The surface covered by this binder is a set of short strands and adjoining loops, where hydrophobic side chains lie among several acidic ones. It belongs to a PRC-barrel domain-containing protein from a Thermoproteota archaeon, and the binder is an antibody Fv.

Target sequence: MARRVSELYDLEVYTTDGKFIGTVDDIVFDDAGGRLAAIVVALDEKGRERRTIPYSAIRACADIILVSV

Starting design: VH: QVQLVQSGAEVKKPGASVKVSCKASGYTFDYYHDNWVRQAPRQGLEWMGMISSFRNRIRYAQKFKDRVTMTRDTSTSTVYMELSSLRSEDTAVYYCARILKTPLIGPLQYWGQGTLVTVSS VL: DIVMTQTPLSLSVTPGQPASISCRSSESLLLSPNYTLLYWYLHKPGQPPQLLIYLVSKRASGVPDRFSGSGSGTDFTLKISRVEAEDVGVYYCMQSLRKPITFGGGTKVEIK

Computed backbone of the complex, before any changes:
């Protein structure tokens, strides 16, 4: 049911049509609401480009993550 | 088409290490995972771990994590799996297998020919 | 770890007759409505494993249409509508939903 936040780091992130986006580098927590707000995804090898994807865009989360684009 | 060609068979003594290579050809740059799978005599297939072309991310099966090392050499398009502290139960055929990421999630689509590693005194 | 259980362990089939292989996972392999991460491989002696079916029911390139996959959740089936001599080998199901990737124990298919 619940997962540790540390388990989400480095998971691969794909669009719902299967396109690879990158890997999770960070998690944004909404401390006012007590919830996860977003995942931060490294888009390149060195993590120079990153994309913040809101938690509401996550459609599935196992050992990979699917997001709605 | 991708071809994976592995190094030749090896005979090792208990306590030694083995390093198996897997060279890829016929291929352009994409995101992929290189996986290692072994099969001991009269046993099924056993996943050992993977190394990703993206950021060289590594996942090892817990059973092997203290004895296995996976590396990539992009200049030669070669991946390596090294297994240390060999035991007789490590006698197996070792396969490299590649997942291509586009358009996909998950299948070990391309396989090397296999490398027999025999561990005997 | 997700445990994959195949039945039967072996299957002896008259040429031209159908074969059916079952695979059951210890937990659901559903990632999303379009993605159930279940795969089938054929392993012939002296060759590497060959991908037959991906995502439950999709045939890999070059795989004849006599092979079909079905199932959902935790229960999956590979069917061969008419077994041919070239189909002899050990069939494995595989899941990739969670690491470690795990395989079923294998089903040996033989011609009698």
């Amino acid at each position: 049911m619940a997962r540790r936040v540390s388990e989400l780091y480095d998971l691969e992130v794909y669009t719902t049509d299967g396109k690879f986006i990158g890997t999770v580098d960070d998690i944004v927590f909404d401390d006012a609401g007590g919830r996860l707000a977003a995942i931060v995804v490294a888009l390149d090898e060195k993590g120079r480009e990153r994309r913040t994807i809101p938690y509401s865009a996550i459609r599935a989360c196992a050992d990979i993550i699917l997001v709605s684009v | 088409q991708v071809q994976l060609v592995q190094s030749g068979a090896e005979v090792k003594k208990p306590g030694a290490s083995v390093k198996v290579s897997c060279k890829a050809s016929g291929y352009t740059f994409d995101y992929y995972h290189d996986n290692w799978v072994r099969q001991a005599p009269r046993q099924g297939l056993e996943w050992m771990g993977m190394i990703s072309s993206f950021r060289n991310r590594i996942r090892y099966a817990q059973k092997f994590k203290d004895r296995v090392t996976m590396t990539r050499d992009t200049s030669t398009s070669t991946v390596y799996m090294e297994l240390s502290s060999l035991r007789s139960e490590d006698t197996a055929v070792y396969y490299c297998a590649r997942i291509l990421k586009t358009p996909l999630i998950g299948p070990l689509q391309y396989w090397g020919q296999g490398t027999l590693v025999t561990v005997s005194s | 770890d997700i445990v994959m259980t195949q039945t039967p362990l072996s299957l002896s089939v008259t040429p031209g007759q159908p074969a059916s292989i079952s695979c059951r996972s210890s937990e659901s392999l559903l990632l999303s409505p379009n993605y159930t991460l279940l795969y089938w491989y054929l392993h012939k002696p002296g060759q590497p494993p060959q991908l037959l079916i991906y995502l439950v029911s999709k045939r890999a390139s070059g795989v004849p249409d006599r092979f079909s996959g079905s199932g959902s959740g935790t229960d999956f089936t590979l069917k061969i509508s008419r077994v041919e001599a070239e189909d002899v080998g050990v069939y494995y199901c595989m899941q990739s939903l969670r690491k470690p990737i795990t395989f079923g124990g294998g089903t040996k298919v033989e011609i009698k």

Binder residues carry H: for the heavy chain or L: for the light chain, and target residues have no prefix. Numbering is sequential along each chain, not by an antibody scheme. However plausible they look, the structures and binding effects here are predictions, not measurements.

At the start, the heavy chain mainly covers Asp10, Glu12, Phe20, Thr23, Asp25 and the Glu45 loop, while the light chain meets Thr16 and the stretch from Ala60 to Leu66. Each step makes two replacements in the running best, initially the starting design.

## Step 1: H:Ser53 and H:Arg59

In this model, changing H:serine 53 to glycine and H:arginine 59 to leucine appears to leave the binder no better or worse at binding the target. Both CDR-H2 positions are peripheral. Position 53 grazes Glu45 either way, and leucine gives up only faint contact with Tyr9, Asp10 and Leu11, so little seems to be at stake. Neither replacement is kept.

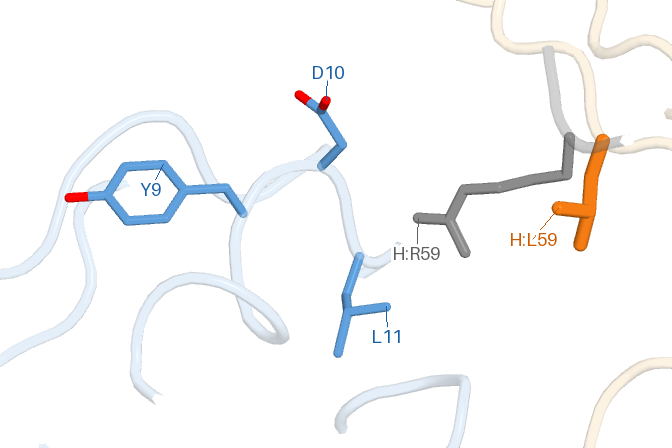
H:arginine 59 to leucine near Tyr9, Asp10 and Leu11, with the old side chain gray, the new one orange and target residues blue. Here and below, any dashes link polar atoms that lie close in one sampled model; the discussion ignores those that don't recur across predictions.

## Step 2: H:Arg55 and H:Asn56

Should H:arginine 55 to leucine and H:asparagine 56 to arginine be adopted, the target is predicted to be held more weakly. H:Arg55 forms a salt bridge with Asp25 and hydrogen bonds with Thr23 and Glu45, whereas H:Asn56 makes no lasting contact. The variant cannot be placed reliably and is dropped. Leucine cannot pair with a charge, and an arginine next door apparently does not compensate.

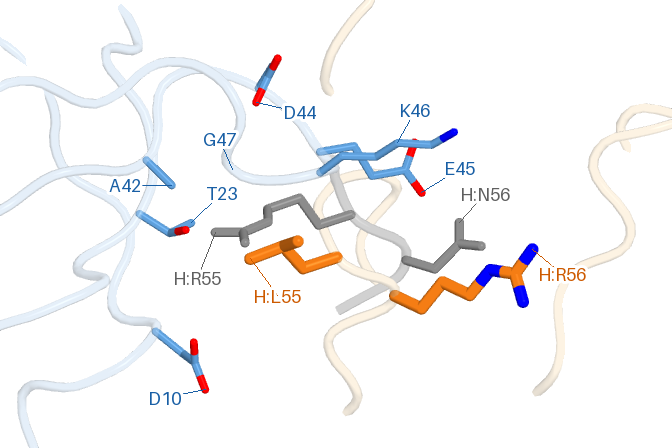
H:arginine 55 to leucine and H:asparagine 56 to arginine, near Asp10, Thr23 and Glu45.

## Step 3: H:Arg55 and L:Leu97

Swap H:arginine 55 to tyrosine and L:leucine 97 to phenylalanine, and the design ends up a much weaker binder in the prediction. Tyrosine removes the charge facing Asp25, while phenylalanine adds bulk where CDR-L3 rests on Ala62 and bonds to the Asp63 backbone. Either could hurt, but the new arrangement is too uncertain to tell. Both are discarded.

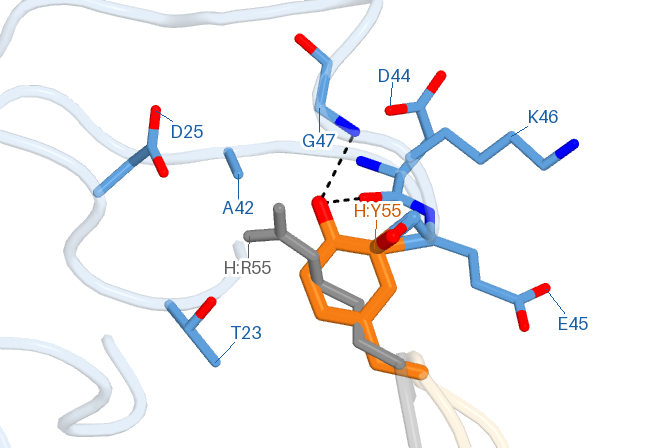
H:arginine 55 to tyrosine beside Thr23, Asp25 and Glu45.

## Step 4: H:Phe54 and L:Arg98

Changing H:phenylalanine 54 to tryptophan and L:arginine 98 to tyrosine appears to leave modelled binding about the same. H:Phe54 lies against Phe20, Gly22, Thr23, Leu43 and Asp44. Tryptophan keeps these, reaches Ala42 and Glu45, and hydrogen-bonds to Thr23, while L:Tyr98 adds Ala62 to the existing Asp63 contact. More contact need not mean more affinity, and the running best stands.

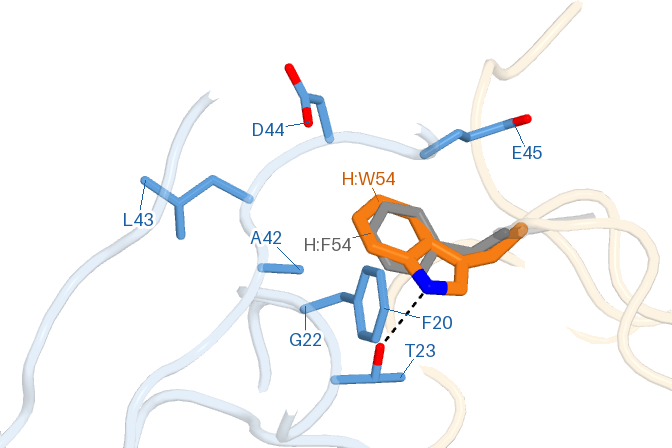
H:phenylalanine 54 to tryptophan among Phe20, Thr23, Leu43 and Asp44.

## Step 5: H:Tyr31 and L:Tyr35

Should H:tyrosine 31 to methionine and L:tyrosine 35 to methionine be adopted, a far weaker hold is expected. In CDR-H1, H:Tyr31 leans on Phe20; in CDR-L1, L:Tyr35 touches Leu66 and hydrogen-bonds to the Thr16 backbone. No dependable structure emerges, but flexible methionine offers neither a flat ring nor a hydroxyl, which may matter at either site. Both tyrosines stay.

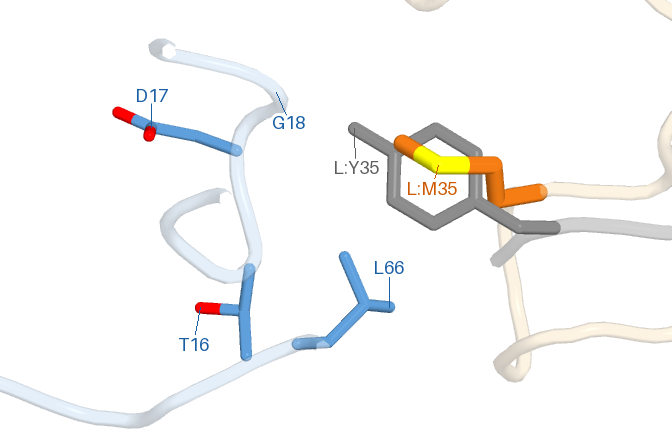
L:tyrosine 35 to methionine near Thr16, Asp17, Gly18 and Leu66.

## Step 6: H:Arg57 and H:Leu108

Swap H:arginine 57 to threonine and H:leucine 108 to phenylalanine, and predicted binding ends up much like that of the running best. Arginine contacts Asp10 and hydrogen-bonds to its backbone; threonine only brushes Asp10 and Thr23. Position 108 stays off the target. A new hydrogen bond from H:Arg55 to the Asp44 backbone may offset the loss. The pair is not retained.

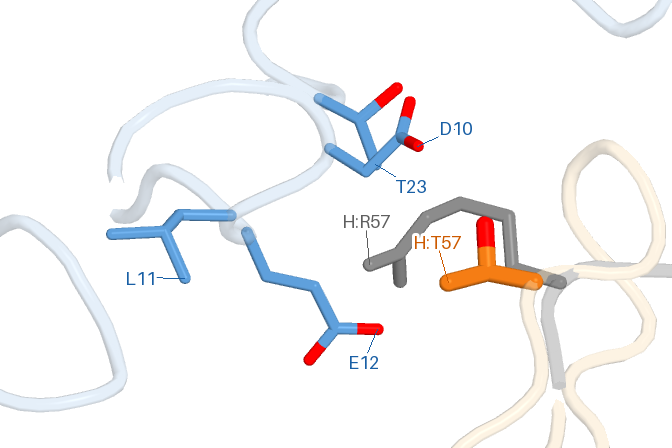
H:arginine 57 to threonine beside Asp10 and Thr23.

## Step 7: H:Tyr31 and H:Arg55

In this model, changing H:tyrosine 31 to phenylalanine and H:arginine 55 to lysine appears to leave the binder worse at binding. Both replacements are conservative, preserving a ring for Phe20 and a charge for Asp25. Lysine, however, lacks arginine's broad array of hydrogen-bond donors. That is one possible cause, the missing hydroxyl is another, and the uncertain structure settles neither. Both are dropped.

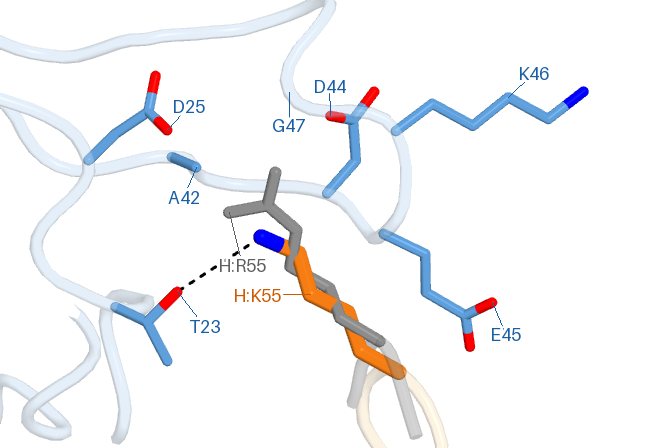
H:arginine 55 to lysine near Thr23, Asp25 and Glu45.

## Step 8: H:Arg57 and H:Lys101

Should H:arginine 57 to isoleucine and H:lysine 101 to leucine be adopted, the target is predicted to be held more tightly. Isoleucine gives up the hydrogen bond to Asp10 but fits against both Asp10 and Thr23. In CDR-H3, leucine keeps the Phe20 contact while losing a salt bridge to Glu12 and a hydrogen bond to Tyr14. Elsewhere, L:Arg98 reaches Ala62 and H:Arg55 loses its bond to the Glu45 backbone.

Burying a charge means stripping away its water, so nonpolar side chains may cover these strands at lower cost. Both replacements enter the running best.

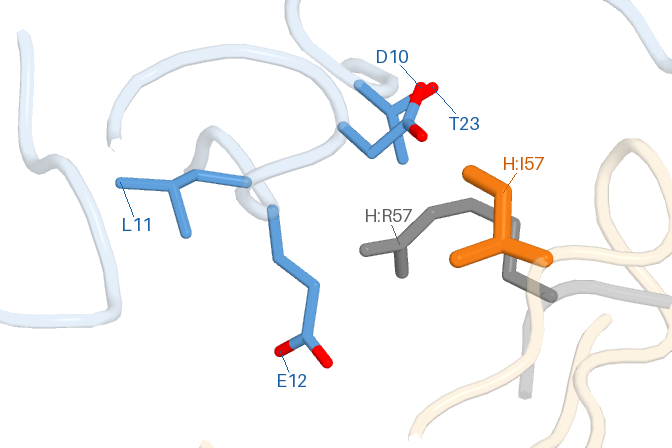
H:arginine 57 to isoleucine beside Asp10 and Thr23.

## Step 9: H:Tyr31 and H:Ser53

Swap H:tyrosine 31 to phenylalanine and H:serine 53 to arginine, and the computed result is a weaker binder. The ring still meets Phe20, H:Arg53 forms a salt bridge with Glu45, and the H:Arg55 backbone also bonds to Glu45, though L:Arg98 leaves Ala62. These contacts do not readily explain the decline; a salt bridge at the rim may simply be worth little. Neither replacement is kept.

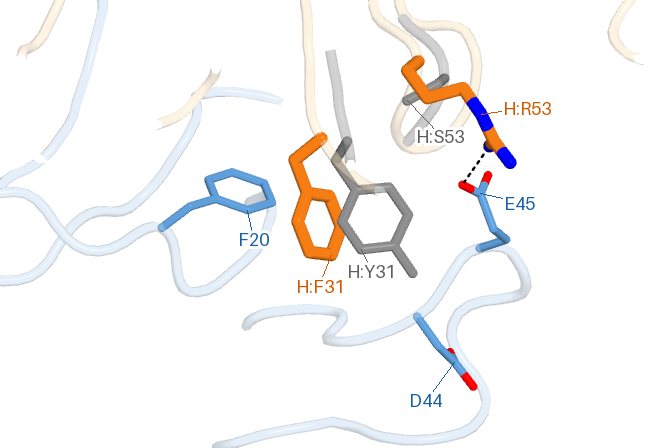
H:tyrosine 31 to phenylalanine and H:serine 53 to arginine, with Phe20, Asp44 and Glu45.

## Step 10: H:Ser53 and L:Tyr35

In this model, changing H:serine 53 to leucine and L:tyrosine 35 to threonine appears to leave binding far worse. Position 53 still only skims Glu45. The tyrosine's hydrogen bonds to the Asp17 and Gly18 backbone vanish, probably because threonine is too short. L:Leu97 also loses its backbone bond to Asp63, and L:Arg98 leaves Ala62 and Arg3, suggesting that the light chain loosens. The pair is rejected.

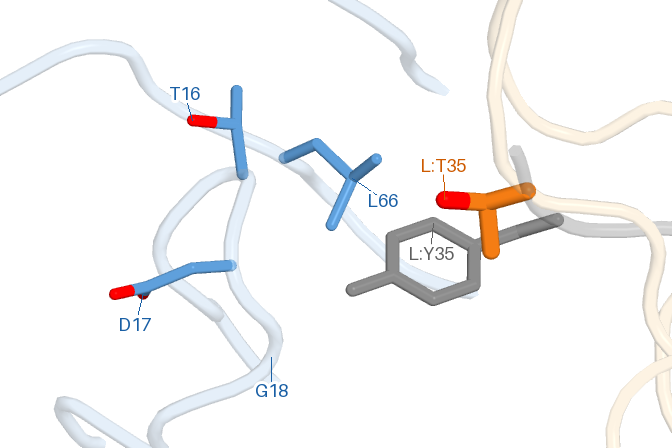
L:tyrosine 35 to threonine near Thr16, Asp17 and Gly18.

## Step 11: H:His33 and H:Pro103

Should H:histidine 33 to aspartate and H:proline 103 to arginine be adopted, a tighter hold is expected. Histidine in CDR-H1 touches and hydrogen-bonds to Glu12, whereas aspartate sets a negative charge beside that acid. Proline in CDR-H3 grazes Gly18 and Lys19, and arginine finds no steady partner. The contacts do not explain the gain, although altered loop shape might contribute. Both replacements are carried forward.

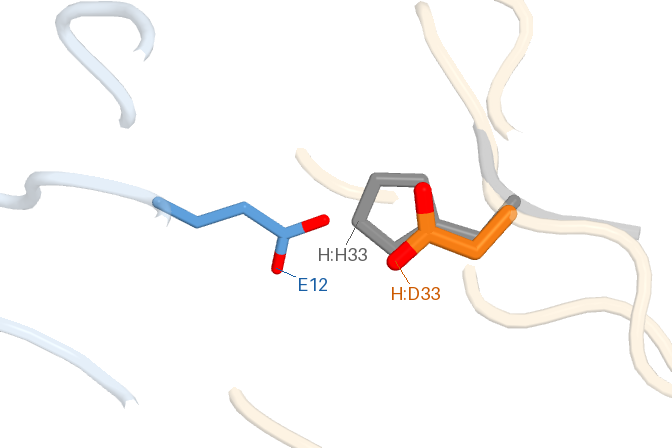
H:histidine 33 to aspartate beside Glu12.

## Step 12: H:Phe29 and H:Ser53

Swap H:phenylalanine 29 to serine and H:serine 53 to aspartate, and the design is predicted to bind about as well as the running best. Position 29 has no stable contact before or after, and position 53 remains at the fringe of Glu45, perhaps too exposed for the added charge to matter. The running best is unchanged.

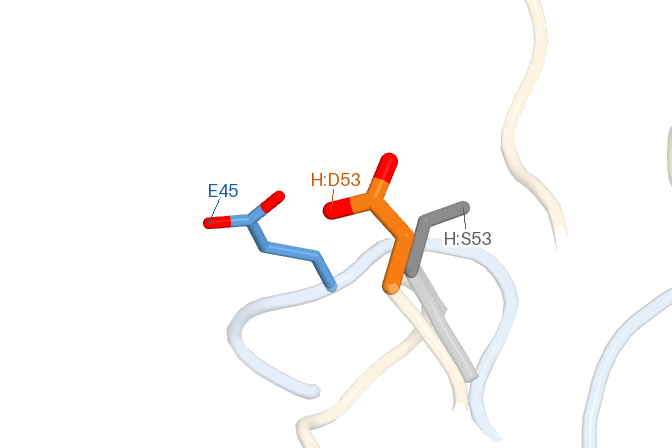
H:serine 53 to aspartate near Glu45.

## Step 13: H:Ser53 and L:Ser96

Changing H:serine 53 to aspartate and L:serine 96 to alanine appears to leave modelled binding worse. Their faint contacts, with Glu45 and Ile64 respectively, persist and offer no explanation. Step 12 casts suspicion on the alanine in CDR-L3, but the aspartate had a different partner there, so neither replacement is isolated. Both serines stay.

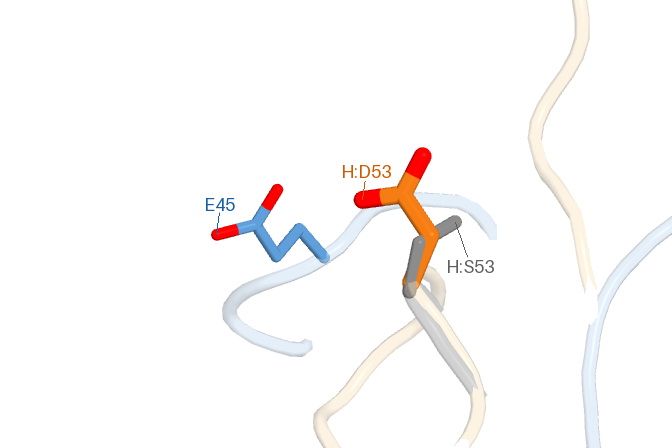
H:serine 53 to aspartate, shown with Glu45.

## Step 14: H:Ile57 and H:Leu101

Should H:isoleucine 57 to arginine and H:leucine 101 to lysine be adopted, the target is predicted to be held far more weakly. This undoes step 8 in a new background. Salt bridges form with Asp10 and Glu12, and between L:Arg98 and Asp63. Yet position 57 leaves Thr23, and position 101 loses its packing against Glu12 and its backbone hydrogen bond to Tyr14. Close fit again seems to outweigh charge pairing, and the nonpolar pair stays.

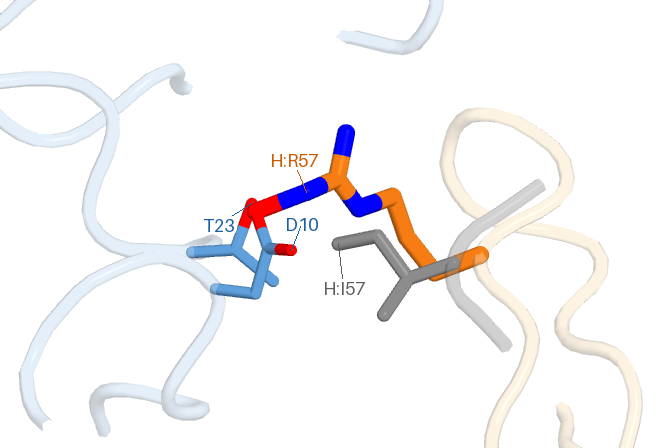
H:isoleucine 57 to arginine beside Asp10 and Thr23.

## Step 15: H:Leu101 and L:Leu37

Swap H:leucine 101 to tyrosine and L:leucine 37 to aspartate, and the prediction is a much weaker binder. H:Leu101 sits among Glu12, Tyr14 and Phe20, and L:Leu37 lightly touches Ile64. Without a trustworthy structure, we can only suppose that tyrosine crowds its site or that aspartate sits poorly near a hydrophobic residue. Both leucines remain.

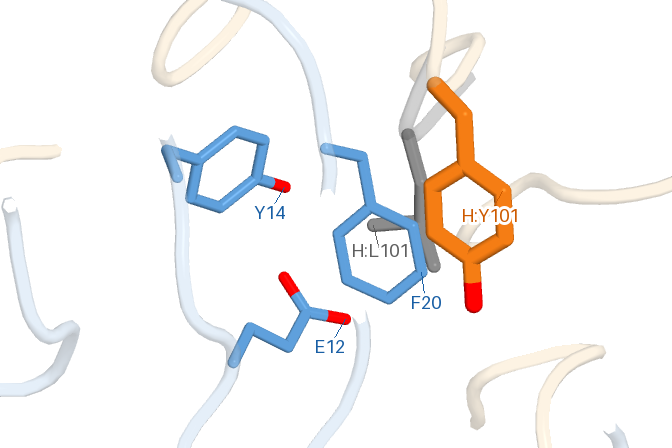
H:leucine 101 to tyrosine among Glu12, Tyr14 and Phe20.

## Step 16: H:Asp33 and L:Leu97

In this model, changing H:aspartate 33 to arginine and L:leucine 97 to tryptophan appears to leave the binder worse at binding. Arginine turns the like-charge encounter with Glu12 into a salt bridge, and tryptophan preserves the Ala62 and Asp63 contacts. L:Lys99 gains a salt bridge to Asp63, but L:Arg98 comes away from Ala62 and Asp63, so the larger ring may be rearranging CDR-L3. Neither replacement is adopted.

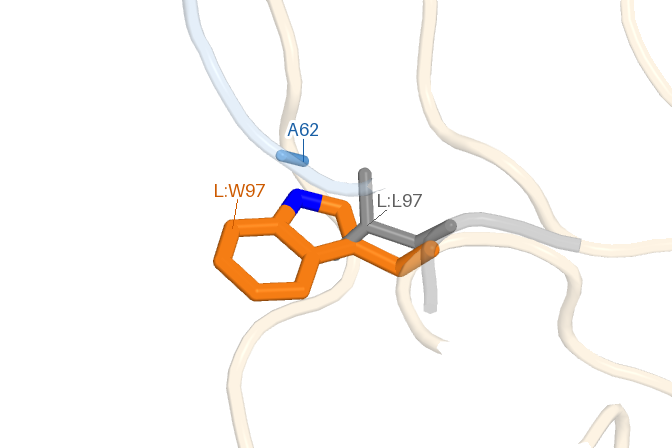
L:leucine 97 to tryptophan beside Ala62.

## Step 17: H:Asp33 and L:Tyr35

Should H:aspartate 33 to serine and L:tyrosine 35 to glutamate be adopted, a weaker hold is expected. Serine removes the charge near Glu12 but makes no lasting contact. Tyrosine bonds to the backbone of Thr16, Asp17 and Gly18 and rests on Leu66, whereas glutamate hardly reaches Thr16 and Leu66. H:Ile105 also leaves Tyr14. These losses probably outweigh a new contact between H:Arg103 and Gly18, and the pair is dropped.

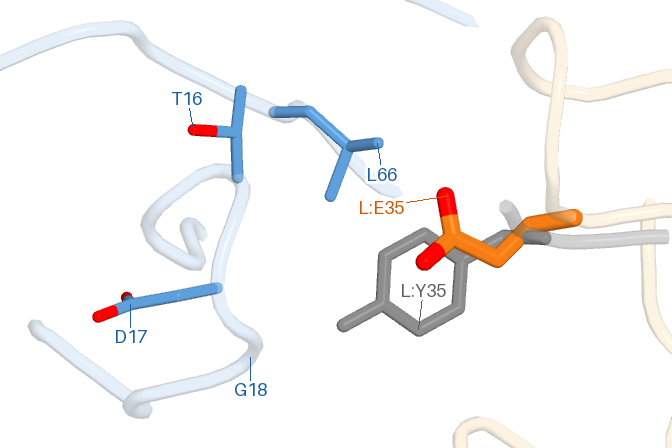
L:tyrosine 35 to glutamate near Thr16, Asp17, Gly18 and Leu66.

## Step 18: H:Ser53 and L:Arg98

Swap H:serine 53 to asparagine and L:arginine 98 to lysine, and predicted binding ends up weaker. Asparagine, like serine, only brushes Glu45. Lysine avoids the like charge of Arg3 and still meets Asp63, but loses Ala62. That lost packing may contribute, though the asparagine cannot be excluded. Neither is kept.

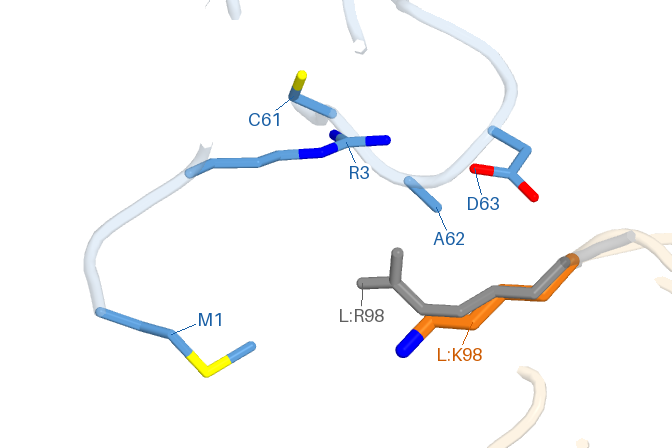
L:arginine 98 to lysine near Arg3, Ala62 and Asp63.

## What the target asks of a binder

The overall best design combines steps 8 and 11, carrying H:Asp33, H:Ile57, H:Leu101 and H:Arg103. It is predicted to bind far better than the start, with moderate confidence in the modelled interface.

Final design: VH: QVQLVQSGAEVKKPGASVKVSCKASGYTFDYYDDNWVRQAPRQGLEWMGMISSFRNIIRYAQKFKDRVTMTRDTSTSTVYMELSSLRSEDTAVYYCARILLTRLIGPLQYWGQGTLVTVSS VL: DIVMTQTPLSLSVTPGQPASISCRSSESLLLSPNYTLLYWYLHKPGQPPQLLIYLVSKRASGVPDRFSGSGSGTDFTLKISRVEAEDVGVYYCMQSLRKPITFGGGTKVEIK

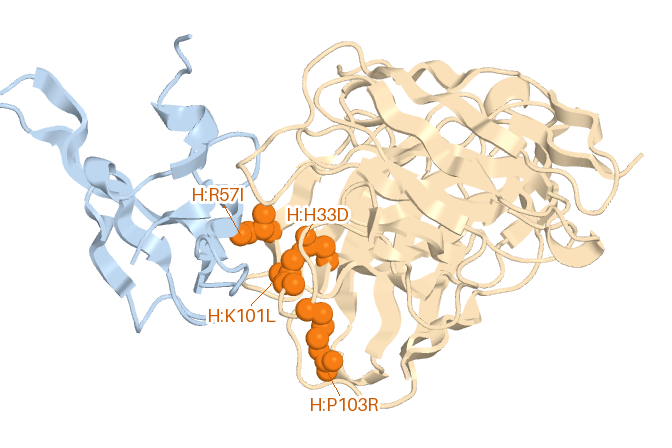
The whole final complex, with the target pale blue, the binder pale orange and side chains that differ from the start as orange spheres.

On the heavy chain, the predictions favor aromatic rings at H:31 and H:54 around Phe20, with tryptophan tolerated at H:54. They favor medium-sized nonpolar side chains at H:57, against Asp10 and Thr23, and at H:101, against Glu12 and Phe20, a preference tested in both directions but only as a pair. The charge to preserve appears to be H:Arg55, which engages Thr23 and Asp25. H:Asp33 and H:Arg103 are favored together, for reasons the contacts leave open.

On the light chain, the predictions favor L:Tyr35, which bonds to the Thr16 to Gly18 backbone while covering Leu66. L:Leu97, L:Arg98 and L:Lys99 hold Ala62 and Asp63 through packing and backbone hydrogen bonds. L:Leu31, on Ala60, Ile64 and Leu66, and H:Ile105, on Tyr14, add hydrophobic contacts, though neither is varied here.

Since the replacements come in pairs, single-position lessons remain inferences. With that caution, the predictions argue against replacing H:Arg55, H:Tyr31 or L:Tyr35, against large rings at H:101 or L:97, and against adding positive charges merely because the target is acidic. They favor close nonpolar fit on the strands, supported by a few well-placed polar contacts.